Target, the pyocin activator protein PrtN: MNTLFLLMAQYNGQVIIPLGQVCRDYFTHLTPDMFQRKALAGQIKIPITRMESSQKSAKGIHLQDLAAYLDEQRAAAIKECNQLCA

Starting design, a 73-residue minibinder: SREQDRQDLLMFMEALYTVMQNALKTGVTEEQKELFQSFFDSLEEQAKNFKGDPEVQKSLEEVIEVLKKVLAQ

Predicted structure:
Amino acid sequence: MNTLFLLMAQYNGQVIIPLGQVCRDYFTHLTPDMFQRKALAGQIKIPITRMESSQKSAKGIHLQDLAAYLDEQRAAAIKECNQLCA
Amino acid sequence: SREQDRQDLLMFMEALYTVMQNALKTGVTEEQKELFQSFFDSLEEQAKNFKGDPEVQKSLEEVIEVLKKVLAQ
């Protein structure tokens, strides 16, 4: 929940964040095209939200899904750190 | 720590208050109403850990007041 609140403040209450903006903010080593490809291939486990049913529709990331992804990455990092620090 | 949790809670209440006030100026979508309600419910639950704290209670009341305006729009 804390991550979701911080993201809400960062994006000023916007619910669906444009794919390019998420990529620029959180995946700085990827282009938006590479980010989308990795997400669709399951290499980045984050749902892509379409505003319409067509393939041409604008794509984004729902704020809650981004928060869940970031929390999962933090949990994995803590687990790895605990294993290395044991 | 409990004091860090208290400060975080106050910060989140202020952030929610500010975002809701901005949304009132630009028009509130139904999806935003659901999101703001969900945030408030979480903050209210956390605030139970700080019963009797006048700063926390005052901040919670201010957030409730703005939320009522948001839901009415």
């Amino acid at each position: 929940m804390n991550t979701l609140f911080l993201l809400m403040a960062q994006y000023n209450g916007q619910v669906i964040i444009p794919l390019g903006q998420v990529c620029r903010d959180y995946f700085t080593h990827l282009t938006p095209d590479m980010f989308q490809r990795k997400a669709l291939a399951g290499q980045i486990k984050i749902p892509i939200t379409r505003m319409e049913s067509s393939q041409k529709s604008a794509k984004g990331i729902h704020l809650q899904d981004l928060a869940a992804y970031l929390d999962e990455q933090r949990a994995a990092a803590i687990k790895e750190c605990n294993q290395l620090c044991a | 720590s409990r004091e860090q949790d208290r400060q975080d809670l106050l910060m989140f209440m202020e952030a929610l208050y500010t975002v809701m006030q901005n949304a009132l100026k630009t028009g509130v979508t139904e999806e935003q109403k659901e999101l703001f309600q969900s945030f408030f419910d979480s903050l209210e639950e956390q605030a139970k850990n700080f019963k009797g704290d006048p700063e926390v209670q005052k901040s919670l009341e201010e957030v409730i007041e703005v939320l009522k305006k948001v839901l009415a729009q």

The site centres on a target helix bearing hydrophobic Leu4, Phe5 and Met8. It is flanked by the target's N-terminal Met1 and Asn2 and by a target loop carrying Asn12, Gly13 and Val15. Binder helices 1 and 2 lie across this surface.

All structures and binding outcomes here are computed, and none is measured. Each variant mutates the template, the best binder so far, and is compared with it. Residues belong to the binder unless marked as the target's.

## Variant 1: V19Y/F39G

Val19 in helix 1 touches target Met8 and Asn12, while Phe39 in helix 2 covers target Leu4, Phe5 and Met8. What happens when the first grows and the second loses its side chain?

Prediction: The variant ranks worse, with no reliable bound structure. Glycine probably gives up hydrophobic contact and tyrosine may crowd the site, but their effects cannot be separated.

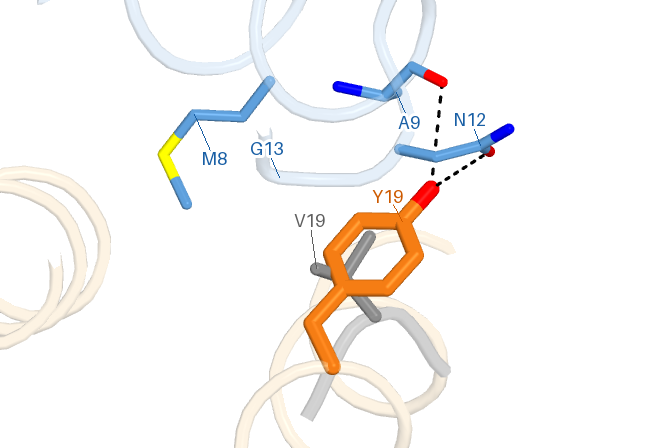
V19Y near target Met8 and Asn12, with the old side chain gray, the new one orange and target residues blue. The close-ups each come from a single predicted structure, whose polar contacts are dashed; the text follows the consensus of the predictions, so the two can differ.

## Variant 2: F12L/L35R

Phe12 in helix 1 rests on target Asn2, Phe5 and Leu6. Leu35 in helix 2 grazes target Val15, Leu63 and Gln64. How do leucine and arginine compare?

Prediction: Together they are expected to hurt. The binder's placement is uncertain, though a charge beside nonpolar target residues is a plausible cost.

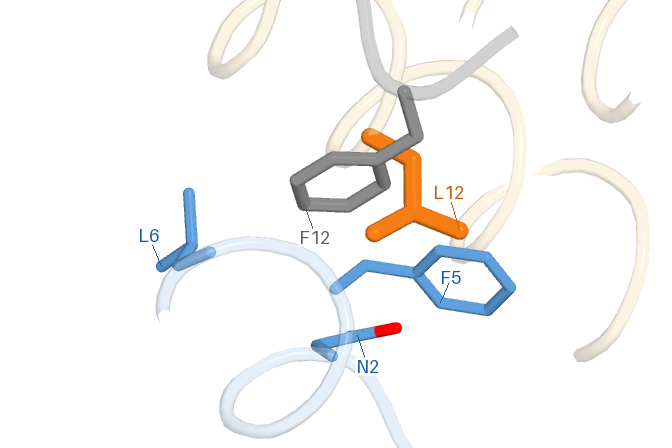
F12L beside target Asn2, Phe5 and Leu6.

## Variant 3: N22M/Q32E

Asn22 in helix 1 hydrogen-bonds to target Asn12, and Gln32 in helix 2 to the backbone of target Gly13. What do methionine and glutamate do here?

Prediction: This pair ranks worse and yields no trustworthy pose. Both mutations remove side-chain hydrogen-bond donors, which the target loop may need.

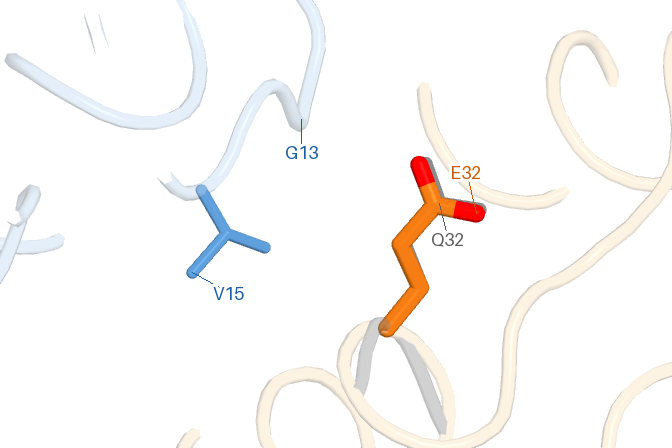
Q32E near target Gly13 and Val15, with the variant laid onto the template's pose.

## Variant 4: M11L

Met11 in helix 1 has no steady contact with the target. Does leucine change anything?

Prediction: The ranking is about the same, and the template is kept. The variant's pose is unresolved, but a conservative swap at a residue making little contact could well be neutral.

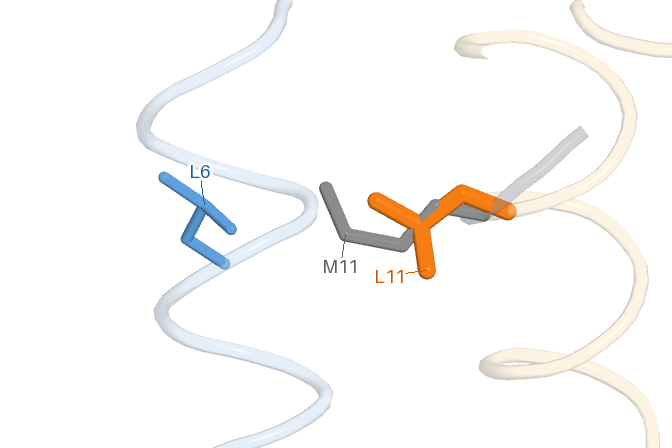
M11L with target Leu6.

## Variant 5: A15I/S42Y

Ala15 in helix 1 just reaches target Ala9, and Ser42 in helix 2 touches target Met1. What comes of enlarging both?

Prediction: The variant ranks better and becomes the template. Ile15 packs against target Ala9, Tyr42 spans target Met1 and Phe5, and Phe36 gains contact with target Met8. More hydrophobic surface is probably buried, though neither mutation can be credited alone.

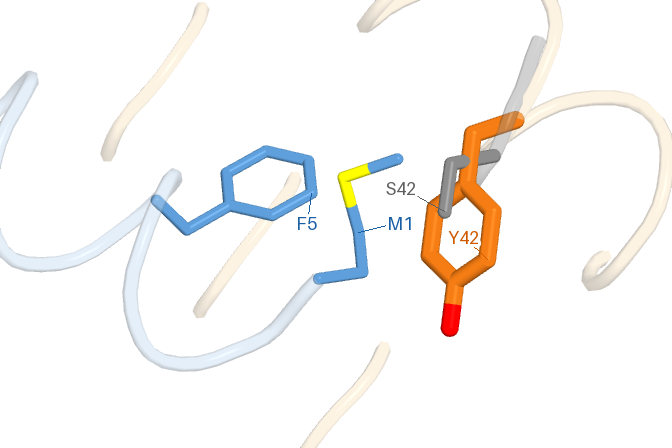
S42Y beside target Met1 and Phe5.

## Variant 6: F12E/E31A

Phe12 now contacts target Asn2 and Phe5, while Glu31 in helix 2 lies against target Val15. What if one position gains a charge and the other loses one?

Prediction: The pair is expected to help, and both mutations are carried forward. Glu12 touches target Met1 and Phe5 and hydrogen-bonds to the backbone of target Asn2, while Ala31 still meets target Val15. Target Met1 trades its contacts with Phe39 and Tyr42 for one with Met11 and a backbone hydrogen bond to Asp8. Acidic side chains may suit the exposed backbone donors at the target's N-terminus.

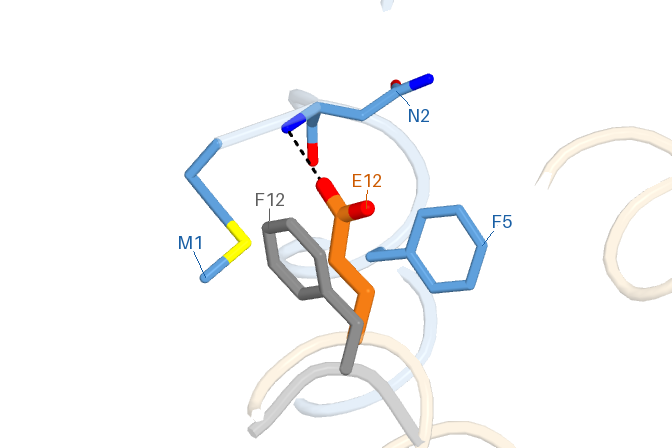
F12E with target Met1, Asn2 and Phe5.

## Variant 7: Q32F

Gln32 still hydrogen-bonds to the backbone of target Gly13. How does an aromatic ring fare in its place?

Prediction: It ranks far worse, and no dependable complex emerges. Phenylalanine cannot make that bond and may be too bulky beside the loop.

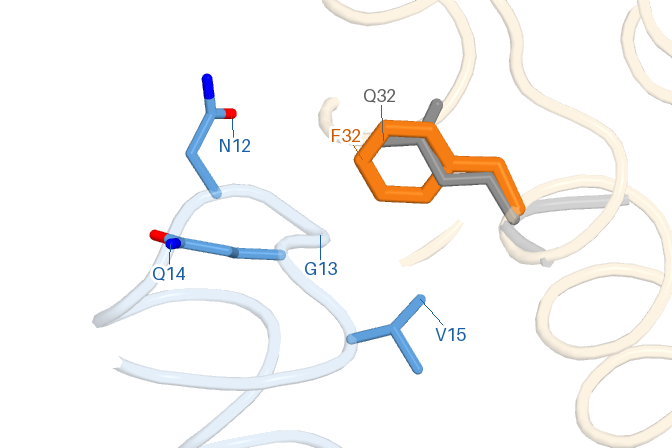
Q32F overlaid on the template's pose, near target Asn12, Gly13, Gln14 and Val15.

## Variant 8: E12D/A31E

Glu12 bonds to the backbone of target Asn2 and touches target Met1 and Phe5, while Ala31 meets target Val15. What follows from shortening the acid and restoring Glu31?

Prediction: These mutations are expected to hurt. Glu31 maintains contact with target Val15, but Asp12 keeps only target Phe5, suggesting that it cannot reach the backbone.

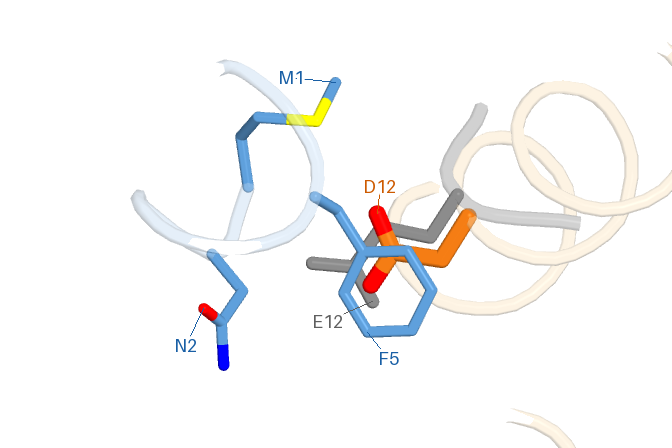
E12D near target Met1, Asn2 and Phe5.

## Variant 9: E12D

With Ala31 left in place, what does shortening Glu12, the partner of target Met1, Asn2 and Phe5, do alone?

Prediction: This too ranks worse. Its contacts are uncertain, but one methylene less is enough to lower the ranking, so reach appears to matter even when charge is preserved.

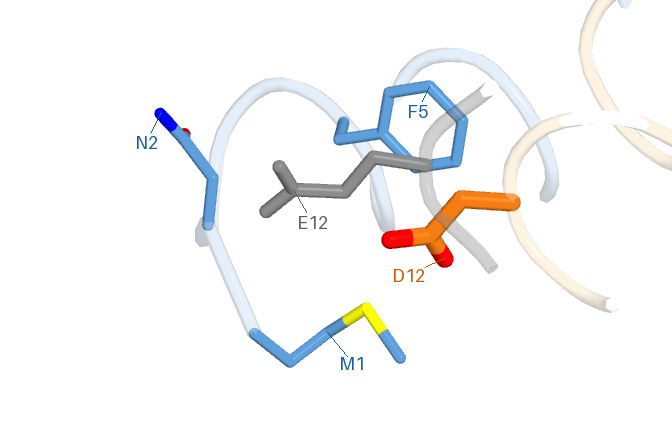
E12D as a single mutation, with target Met1, Asn2 and Phe5.

## Variant 10: Q32N/K51P

Gln32 bonds to the backbone of target Gly13, whereas Lys51 sits in a loop without a regular target partner. What do a shorter amide and a proline bring?

Prediction: The variant ranks worse. Asn32 keeps the hydrogen bond and Pro51 makes no steady contact, so the contacts do not explain the result. Poorer bond geometry or loop strain is possible.

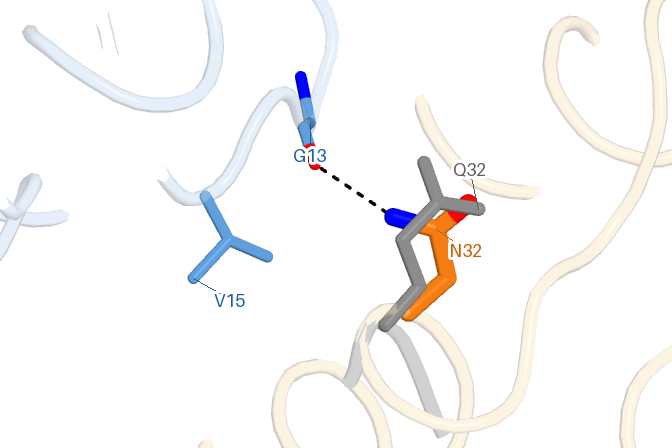
Q32N beside target Gly13 and Val15.

## Variant 11: N22L/Y42F

Asn22 hydrogen-bonds to target Asn12, and Tyr42 lies on target Phe5. What is the effect of removing both polar groups?

Prediction: Removing them is expected to hurt. Phe42 stays on target Phe5, and Leu22 touches target Asn12 without bonding. Either the lost bond or the missing hydroxyl could be responsible.

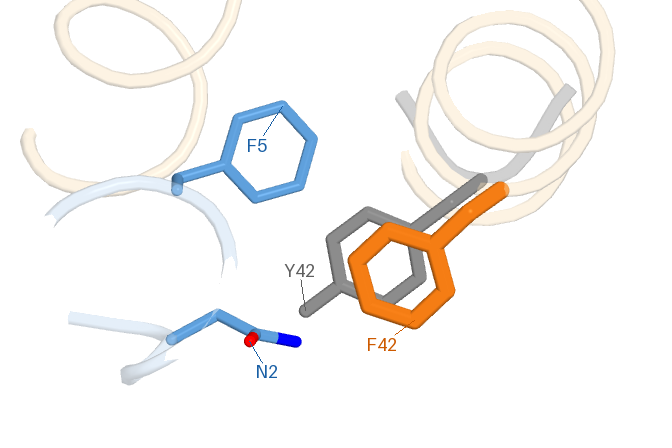
Y42F near target Asn2 and Phe5.

## Variant 12: D8G/V19L

Asp8 in helix 1 bonds to the backbone of target Met1, and Val19 touches target Met8. How do glycine and leucine perform?

Prediction: They rank far worse, and the binder cannot be placed with confidence. Glycine removes the bonding side chain and may loosen the helix, while leucine may overfill the space at position 19.

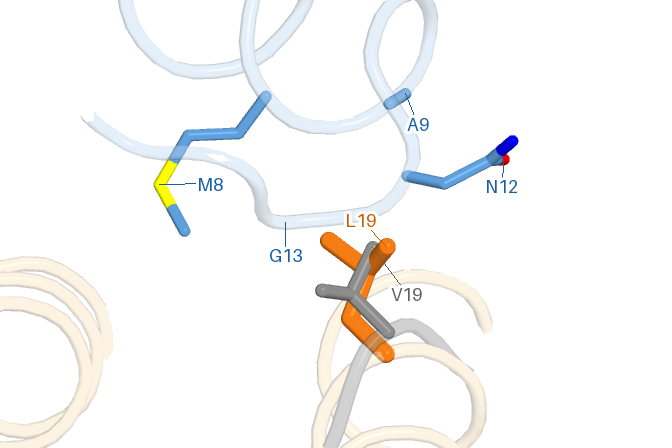
V19L with target Met8, Ala9, Asn12 and Gly13.

## Variant 13: L16F/Y42F

Leu16 in helix 1 contacts target Met8, and Tyr42 contacts target Phe5. What if both become phenylalanine?

Prediction: The result ranks worse than the template. Phe16 stays on target Met8, but Phe42 shifts to target Met1, and Asp8 and Glu12 lose their bonds to the target backbone. This suggests a disturbed fit around the target's N-terminus.

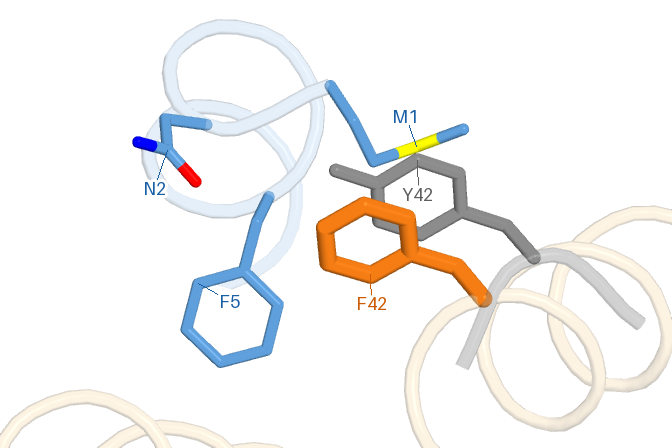
Y42F beside target Met1, Asn2 and Phe5.

## Variant 14: F39M

Phe39 sits against target Leu4, Phe5 and Met8. How does a flexible hydrophobic chain compare with the ring?

Prediction: Methionine ranks far better and joins the template. It touches the same three residues, while Leu35 gains contact with target Met8 and Val15, and Leu16 leaves target Met8. The slimmer side chain may let helix 2 settle more snugly.

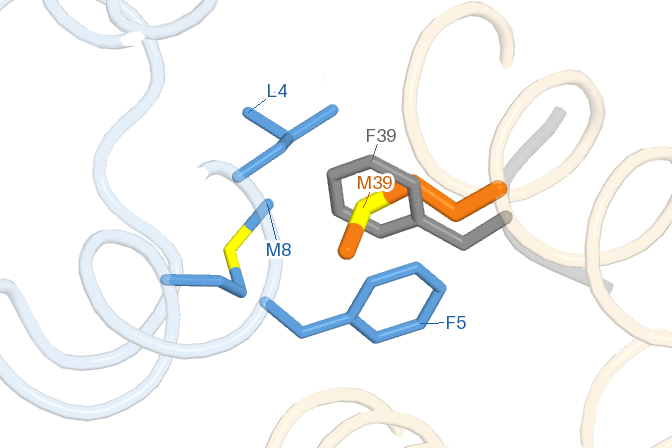
F39M against target Leu4, Phe5 and Met8.

## Variant 15: I15F

Ile15 now touches target Phe5 and Ala9. What does a larger, aromatic residue do there?

Prediction: It is expected to hurt greatly. Phe15 adds target Leu6 to those contacts and Leu16 regains target Met8, but Leu35 loses target Met8 and Gln64. The ring may tilt the binder at the expense of helix 2.

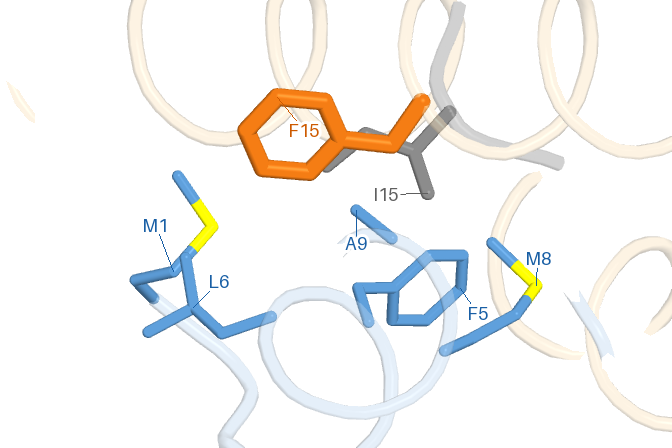
I15F near target Phe5, Leu6 and Ala9.

## Variant 16: A31D

Ala31 rests against target Val15. Does a short acidic side chain make a difference?

Prediction: The ranking is essentially unchanged, so Ala31 stays. Asp31 makes the same contact, and its charge can perhaps face solvent.

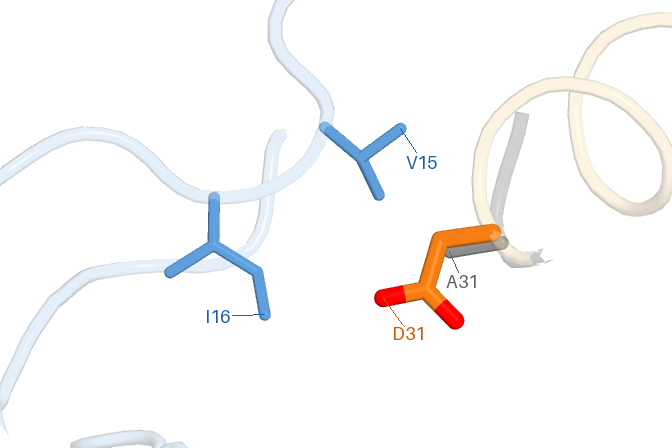
A31D beside target Val15 and Ile16.

## Variant 17: M39Y/Y42N

Met39 contacts target Leu4, Phe5 and Met8, while Tyr42 contacts target Asn2 and Phe5. What if position 39 gains a ring and position 42 loses one?

Prediction: The variant ranks far worse, with no convincing binding mode. Tyrosine may force bulk and a hydroxyl into the hydrophobic centre, and asparagine would offer target Phe5 less cover.

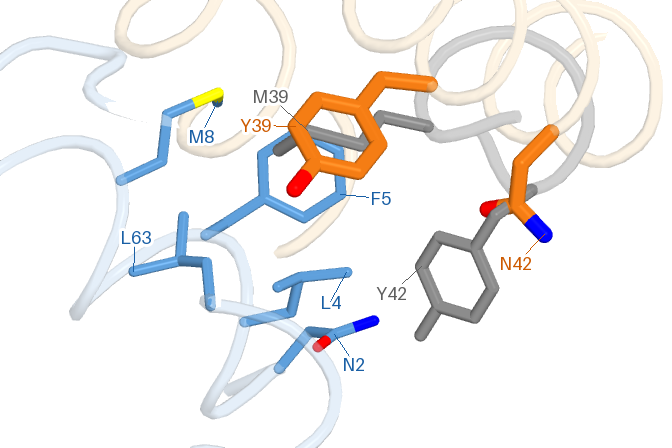
M39Y/Y42N with target Asn2, Leu4, Phe5, Met8 and Leu63.

## Variant 18: A31V/Y42G

Ala31 meets target Val15, and Tyr42 meets target Asn2 and Phe5. How does it go with more bulk at the first and none at the second?

Prediction: The combination is expected to hurt. Val31 keeps its contact, but Gly42 has no lasting partner and Asp8 stops packing against target Met1. Losing the tyrosine seems the likelier cause, though it is not tested alone.

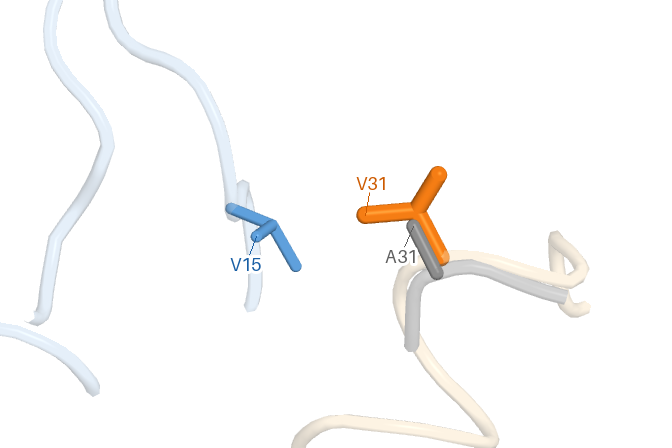
A31V beside target Val15.

## What the target wants

The best design is variant 14, which carries F12E/A15I/E31A/F39M/S42Y, ranks far better than the start and has a confidently predicted interface.

Its sequence: SREQDRQDLLMEMEILYTVMQNALKTGVTEAQKELFQSMFDYLEEQAKNFKGDPEVQKSLEEVIEVLKKVLAQ

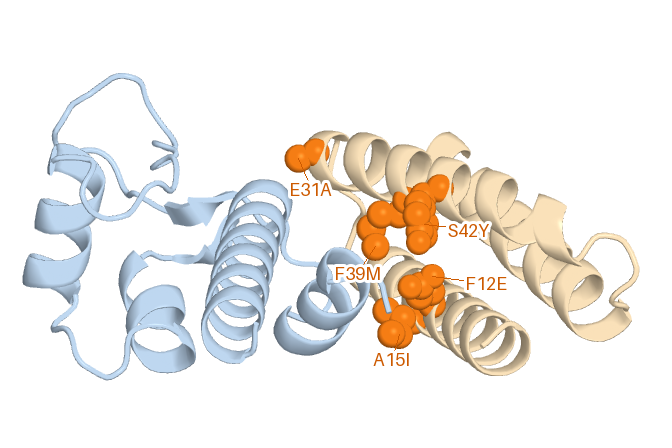
The final complex, with the target pale blue, the binder pale orange and side chains that differ from the start as orange spheres.

The predictions favor a closely fitted hydrophobic centre over target Leu4, Phe5 and Met8. Flexible Met39 is the clearest single gain, and it is surrounded by Ile15, Val19, Leu35, Phe36, Tyr42 and Leu43. Isoleucine is much preferred to phenylalanine at position 15. Tyrosine appears best at position 42, although that evidence comes only from paired mutations.

On either side, they favor hydrogen bonds to the target backbone: Asp8 to target Met1, the long acid Glu12 to target Asn2, and the amide of Gln32 to target Gly13. Position 31 accepts alanine or aspartate about equally.

They argue against aromatic rings at positions 15, 32 and 39 and against a shorter acid at 12. With less certainty, paired mutations also warn against glycine at 8, 39 or 42, larger residues at 19, nonpolar residues at 22 and arginine at 35.